A tryptophan set in a β-strand, between a serine and an aspartate, marks the site that this nanobody faces on its target, an Imm1 family immunity protein from Actinomyces.

Target sequence: MTERKDADMSAKHTVSWDDESGGHDSTESVDTIDLLIRKLNGLSRNCVMIFDDPQTIGVGGGENGKVIVYRTEDGATFYNLIGDQKADGTTELFACGQPGEFPDRTIVDIGIAALAVREFLSGKPSSFVWEMDE

Starting nanobody: QVQLVESGGGLVQAGGSLRLSCAASGFITFILRVAWFRRAPGKEREFVAAIHWRVDRTFYTDSVKGRFTISRDHAKNTVSLQMNSLRPEDTAVYYCAAGNMPGLRIESYYYWGQGTRVTVSA

Modelled complex:
Amino acid sequence: MTERKDADMSAKHTVSWDDESGGHDSTESVDTIDLLIRKLNGLSRNCVMIFDDPQTIGVGGGENGKVIVYRTEDGATFYNLIGDQKADGTTELFACGQPGEFPDRTIVDIGIAALAVREFLSGKPSSFVWEMDE
Amino acid sequence: QVQLVESGGGLVQAGGSLRLSCAASGFITFILRVAWFRRAPGKEREFVAAIHWRVDRTFYTDSVKGRFTISRDHAKNTVSLQMNSLRPEDTAVYYCAAGNMPGLRIESYYYWGQGTRVTVSA
Repeated sequence: MTERKDADMSAKHTVSWDDESGGHDSTESVDTIDLLIRKLNGLSRNCVMIFDDPQTIGVGGGENGKVIVYRTEDGATFYNLIGDQKADGTTELFACGQPGEFPDRTIVDIGIAALAVREFLSGKPSSFVWEMDE
Repeated sequence: QVQLVESGGGLVQAGGSLRLSCAASGFITFILRVAWFRRAPGKEREFVAAIHWRVDRTFYTDSVKGRFTISRDHAKNTVSLQMNSLRPEDTAVYYCAAGNMPGLRIESYYYWGQGTRVTVSA
């Protein structure tokens, strides 16, 4: 009775996300957050924002399976997940309700983003490369 | 798809106070920050203050620290700028802006209001 409920409650996070019906705010498990990220398509599903006070971590995009991932404590200093450190171009993505032009080195596959978010929410030290962007 | 409407501008004597308000509506699900910018006659827009949409973390340009306070009303989706000890050099059109993506630079704010005029007389 209590075992499964307690685990779900202890692992839940406030998230903002979208689908064909619009934007949503909810409280979700890590496994559900993972599914929301993997469903991003850059159209009706273009953002998952997770609030893990004091951190916000966001995944935006999804067109052709490509996203950006950022984290921030204060809304001013941002860290971007880095994929190919040697990439030197830019690509336009529709992410989190707006168009944006992003360095190609910050654009990653959805699968990589989902792993990075799960690791972050676990509290483990990061095995991914993050770069400060101001 | 995000609409921002400023209010509260006006004429005030130096040393006085004004409270600006910015109401956000529409597709506000992904807003990260709301900021106030201002444009004085003949100058470029400059950053004034920002607040994180979800938590009470605030940022100020040096010239307004201690005089201006930015705050958010979570229930009404509004952000306010309390401006105290106003000076003639605070005269400007004040713009509310919202950004859904990383960065505090002006380019990071995609949504803008039309502005509200503040005039501070000597």

All structures and mutation effects here are computed rather than measured. Each candidate is built on and compared with the template, the best design so far. Mutations are always in the binder, and numbering is sequential along each chain.

## Candidate 1

What happens on mutating His52 to Met in CDR2?

Prediction: This is predicted to improve binding, and Met52 enters the template. Histidine only grazes the target's Thr56 and Gly75, whereas methionine rests against Gly75. A flexible, nonpolar side chain may fit more closely where glycine leaves the backbone exposed.

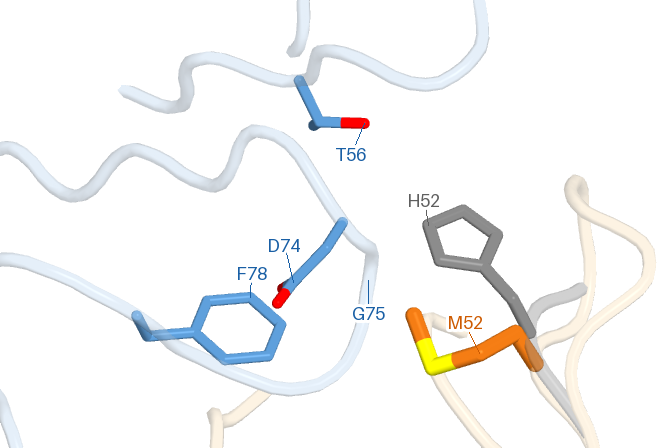
His52 (gray) to Met (orange), with target residues Thr56, Asp74, Gly75 and Phe78 in blue. Dashes in these pictures mark polar contacts in a single prediction; the text counts only contacts that most of the models share.

## Candidate 2

How does Phe30 to Gln in CDR1 fare with Pro102 to Glu in CDR3?

Prediction: A large predicted loss. In the template, Phe30 lies against the target's Ser16, Trp17, Asp18, Cys47, Met49 and Cys96, and Pro102 against its Tyr70 and Phe78. The candidate cannot be placed reliably, so lost nonpolar packing is only a plausible cause.

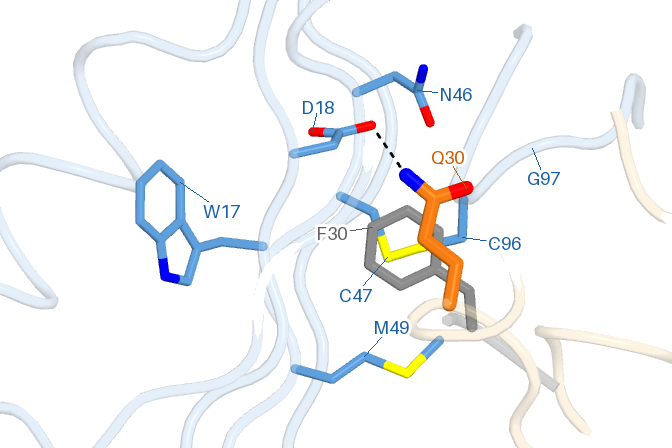
Phe30 to Gln, with target Trp17, Cys47, Met49 and Cys96.

## Candidate 3

What about Gly99 to Val and Tyr110 to Val, both in CDR3?

Prediction: The pair is predicted to be tolerated, but is not kept. Position 99 skims the target's Gln98 either way. Val110 retains tyrosine's contact with Gln98 but misses Pro99, and binder Leu32 leaves target Tyr70, suggesting that both lost contacts are dispensable.

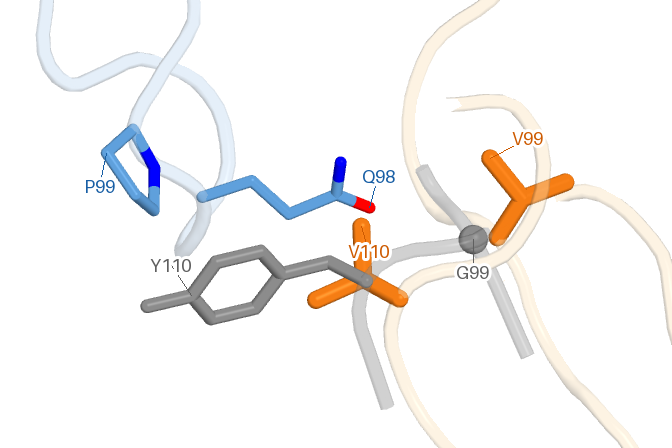
Gly99 to Val and Tyr110 to Val beside target Gln98 and Pro99.

## Candidate 4

Does Arg57 to His in CDR2 make a difference?

Prediction: Modelled binding hardly changes, and the template stands. Arginine only brushes the target's Asp74 and Ala76, so its charge probably contributes little. Histidine settles against Ala76.

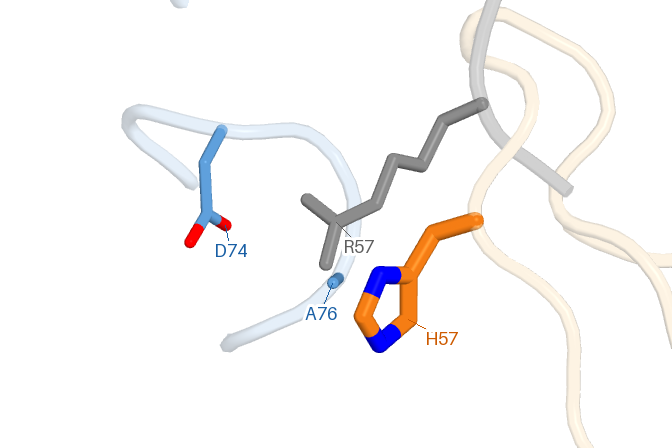
Arg57 to His near target Asp74 and Ala76.

## Candidate 5

What follows from Phe30 to Ser with Arg33 to Leu in CDR1?

Prediction: The pair is predicted to be severely damaging. It removes both the Phe30 ring and the side chain that hydrogen-bonds to the target's Gly75 backbone. No dependable bound arrangement emerges, and the two effects cannot be separated.

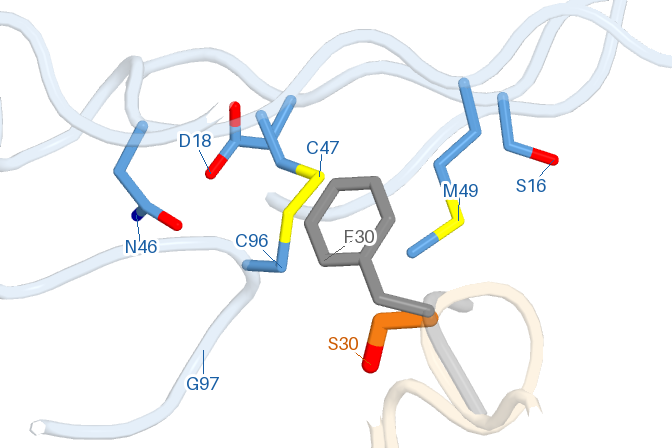
Phe30 to Ser, overlaid on the template's pose, with target Ser16, Cys47, Met49 and Cys96.

## Candidate 6

And Phe30 to Leu with Tyr110 to Val?

Prediction: These are predicted to impair binding. Leu30 still meets the target's Ser16, Trp17, Asp18 and Cys47, but not Met49 or Cys96. Val110 loses target Pro99, and binder Tyr111 loses its hydrogen bond to the target's Gly97 backbone. Since candidate 3 tolerates Val110, the smaller side chain at 30 is the likelier cause.

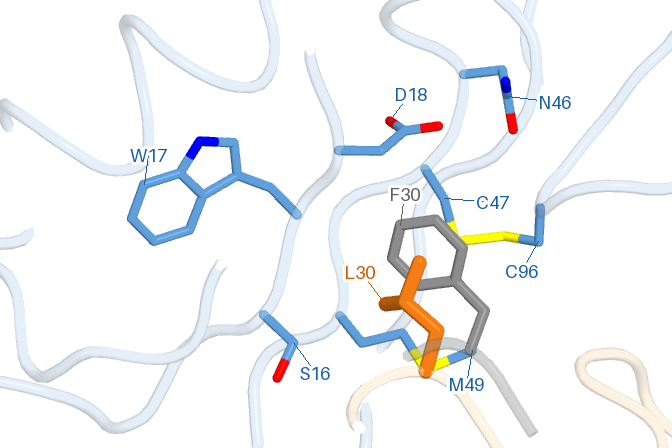
Phe30 to Leu among target Ser16, Trp17, Met49 and Cys96.

## Candidate 7

How do Leu32 to Tyr in CDR1 and Met101 to His in CDR3 combine?

Prediction: They bring a predicted loss. Tyr32 keeps the target's Phe78 but gives up Tyr70, while His101 stays on target Phe102 and trades Gln98 for Ala95. Rigid, more polar rings may fit less well, though neither is tested alone.

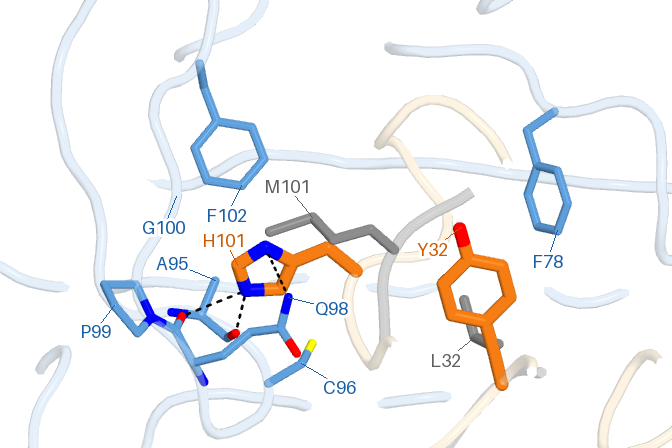
Leu32 to Tyr and Met101 to His, with target Phe78, Ala95, Gln98 and Phe102.

## Candidate 8

What if Phe30 to Tyr accompanies Arg54 to Asn in CDR2?

Prediction: Expected binding falls sharply. Tyr30 hydrogen-bonds to the target's Asp18 and reaches Gly97, but leaves Ser16, Trp17 and Met49. Asn54 still touches target Phe51 but lacks arginine's hydrogen bond to Ser16 and salt bridge to Asp25. Either set of losses could outweigh the new bond.

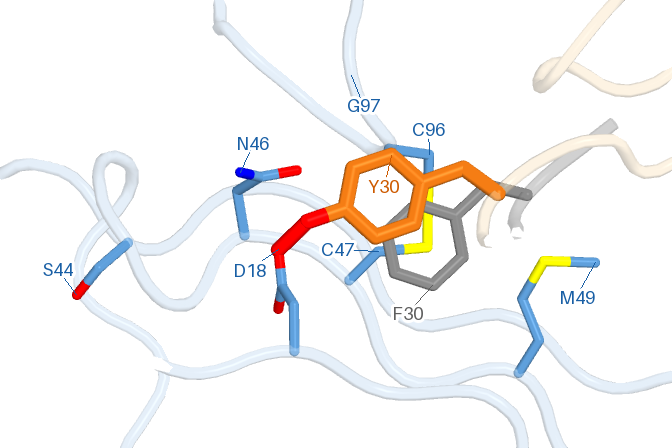
Phe30 to Tyr, with target Asp18, Cys47, Met49 and Gly97.

## Candidate 9

Where do Asn100 to Asp and Pro102 to Ala in CDR3 lead?

Prediction: To a large predicted loss. Asn100 hydrogen-bonds to the target's Cys96 backbone, and aspartate lacks its amide donor. Alanine offers less surface than proline to target Tyr70 and Phe78. Both explanations are tentative, as the candidate's placement is uncertain.

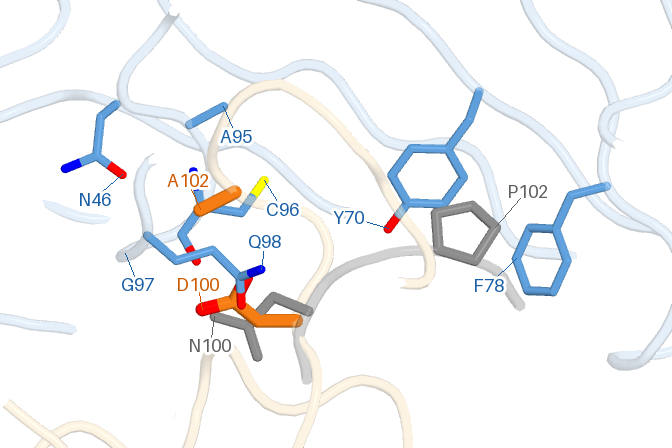
Asn100 to Asp and Pro102 to Ala, overlaid on the template's pose, with target Tyr70, Phe78, Cys96 and Gln98.

## Candidate 10

What is the effect of Arg54 to Lys with Pro102 to Asp?

Prediction: The combination is predicted to be tolerated, leaving the template unchanged. Lysine loses the bond to target Ser16 but preserves the Asp25 salt bridge and Phe51 contact. Asp102 gives up proline's aromatic neighbours and sits near the target's like-charged Asp133. The contacts do not explain why this costs so little.

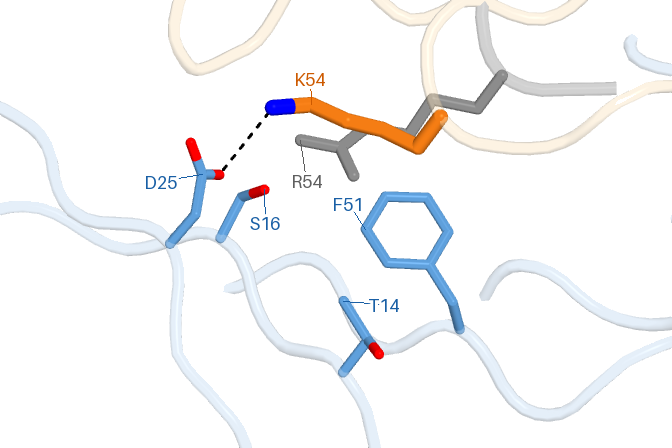
Arg54 to Lys near target Ser16, Asp25 and Phe51.

## Candidate 11

How about Phe27 to Asp and Leu32 to Tyr in CDR1?

Prediction: The predicted effect is neutral, and neither is kept. Position 27 lets go of the target's Gly22 and Gly23. Position 32 shifts from target Tyr70 and Phe78 to Thr56, Thr72 and Gly75, hydrogen-bonding to Thr56. Gains and losses may cancel.

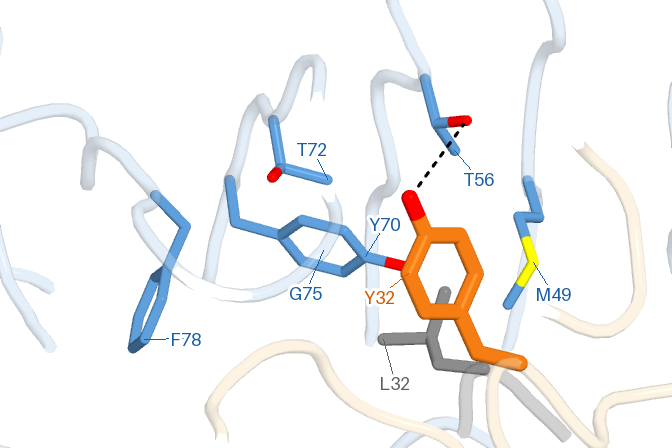
Leu32 to Tyr among target Thr56, Tyr70, Thr72 and Phe78.

## Candidate 12

What does Leu32 to His do alone?

Prediction: It is predicted to be tolerated, and the template retains leucine. Histidine exchanges the target's Phe78 for Met49 and adds a hydrogen bond to Tyr70, while binder Thr29 gains one to target Asp25. A polar residue seems acceptable here when it finds a partner.

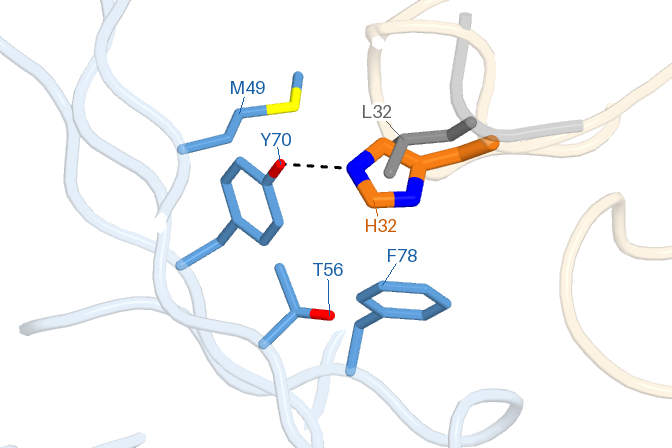
Leu32 to His, with target Met49, Tyr70 and Phe78.

## Candidate 13

What if Phe30 to Glu joins Leu32 to His?

Prediction: This is predicted to impair binding greatly. No trustworthy complex is obtained. Because His32 alone is tolerated, the loss points to Glu30, which puts a charge where the ring meets the target's Cys47, Met49 and Cys96.

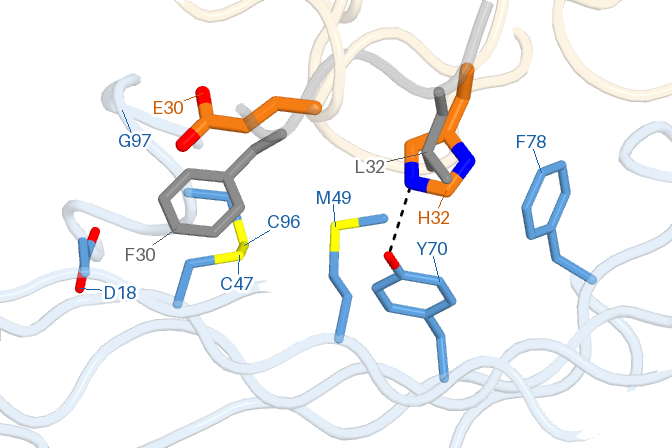
Phe30 to Glu and Leu32 to His, with target Asp18, Cys47, Met49 and Tyr70.

## Candidate 14

How does Arg33 to His fare with Leu104 to Arg in CDR3?

Prediction: A large predicted gain, and both enter the template. His33 loses the hydrogen bond to target Gly75 and has no lasting contact. Leu104 has none either, and Arg104 only grazes target Glu134. Elsewhere, binder Arg54 gains a salt bridge to target Asp53, and binder Pro102 meets target Asp133. The benefit may be indirect, since the mutated residues' own contacts do not explain it.

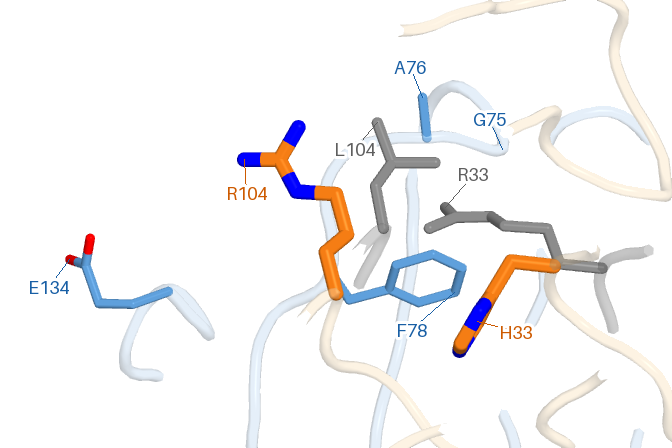
Arg33 to His and Leu104 to Arg, with target Gly75, Phe78 and Glu134.

## Candidate 15

What comes of Thr29 to Arg and Phe30 to Asn in CDR1?

Prediction: Together they are predicted to be damaging. Arg29 replaces threonine's hydrogen bond to target Asp25 with a salt bridge, and moves from Ser16 and Phe51 to Gly23 and His24. Asn30 bonds to target Ser16 and touches Met49, probably a poor substitute for the ring's broad packing.

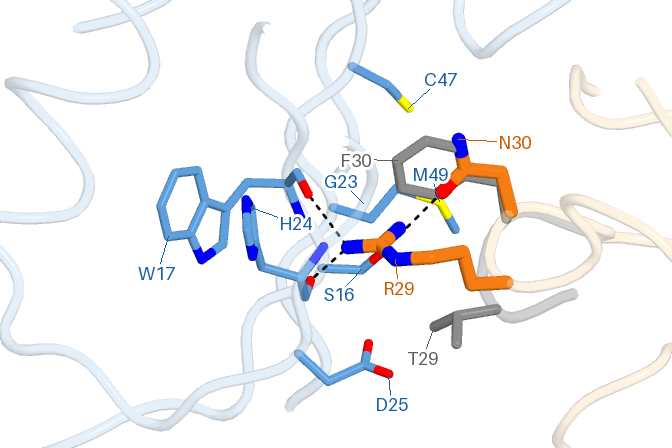
Thr29 to Arg and Phe30 to Asn, with target Ser16, His24, Asp25 and Met49.

## Candidate 16

And Thr29 to Arg with Arg57 to Thr?

Prediction: This pair is predicted to be advantageous and joins the template. Arg29 again leaves the target's Ser16 and Phe51 and forms a salt bridge with Asp25, while position 57 touches target Ala76 either way. The charge pairing may help, but neither mutation is isolated.

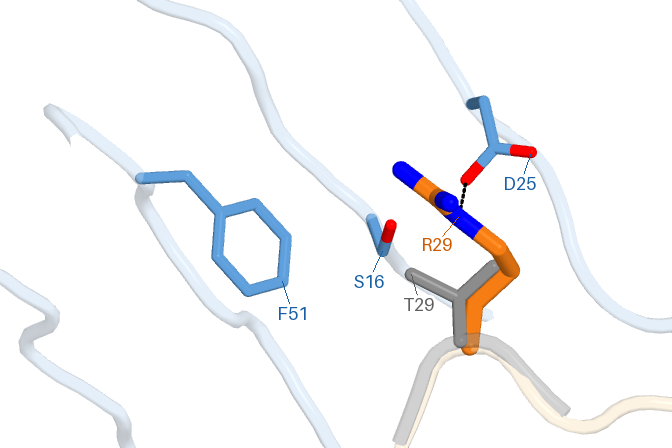
Thr29 to Arg near target Ser16, Asp25 and Phe51.

## Candidate 17

What happens with Arg54 to Tyr?

Prediction: It is predicted to impair binding. Tyrosine maintains contact with the target's Phe51 but cannot form the salt bridge to Asp53. A preference for positive charge would also fit the earlier lysine and asparagine candidates.

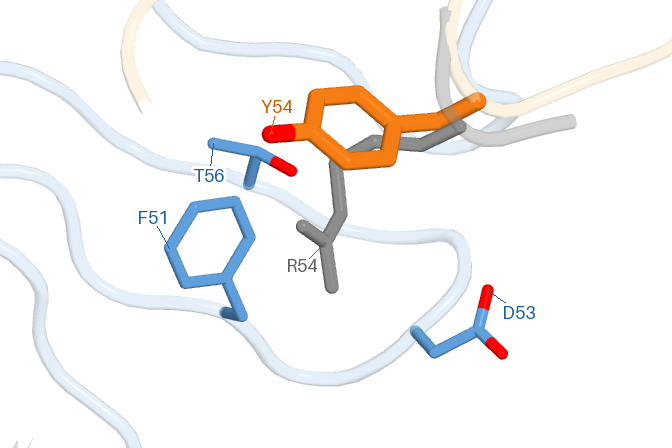
Arg54 to Tyr beside target Phe51, Asp53 and Thr56.

## Candidate 18

How does Phe30 to Asp fare?

Prediction: The predicted loss is large. Aspartate hydrogen-bonds to the target's Ser16 and touches Met49, but abandons Trp17, Asp18, Cys47 and Cys96. Binder Leu32 and Pro102 also lose target Phe78 and Asp133, respectively. A short, charged side chain appears unable to cover this largely nonpolar patch.

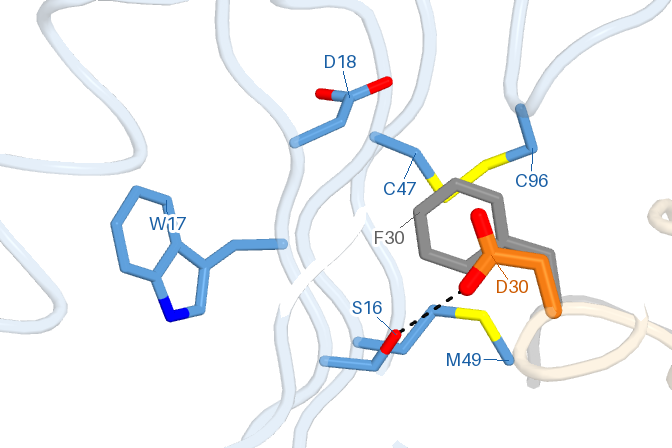
Phe30 to Asp among target Ser16, Trp17, Cys47 and Met49.

## The resulting design

Candidate 16 ranks highest, with predicted binding far better than the start's and a confidently modelled interface. It carries Thr29 to Arg, Arg33 to His, His52 to Met, Arg57 to Thr and Leu104 to Arg.

Its sequence: QVQLVESGGGLVQAGGSLRLSCAASGFIRFILHVAWFRRAPGKEREFVAAIMWRVDTTFYTDSVKGRFTISRDHAKNTVSLQMNSLRPEDTAVYYCAAGNMPGRRIESYYYWGQGTRVTVSA

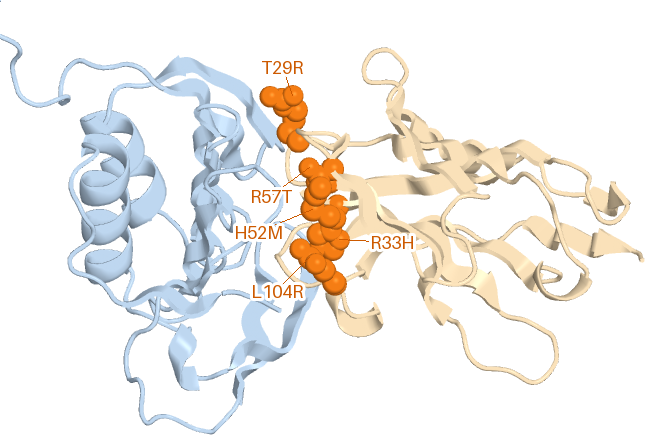
The whole complex, with the target pale blue, the binder pale orange and side chains that differ from the start as orange spheres.

## What does this target want from a binder?

The predictions favor phenylalanine at binder position 30, spanning the target's Trp17 strand, Cys47, Met49 and Cys96. Every candidate replacing it fares worse, even with leucine or tyrosine, although only aspartate is tested alone. They also favor a positive charge at 54, within reach of target Asp53 or Asp25, and methionine at 52 against target Gly75. Arg29 with Thr57, and His33 with Arg104, are supported only as pairs.

In the modelled CDR3, Asn100 and Tyr111 hydrogen-bond to the target backbone at Cys96 and Gly97, while Met101 and Pro102 supply nonpolar surface for target Tyr70, Phe78 and Phe102, though their individual importance is unresolved. Binder positions 27, 32, 57, 99 and 110 appear more permissive. The predictions argue against small polar or acidic residues at 30, removing the charge at 54, and combining aspartate at 100 with alanine at 102.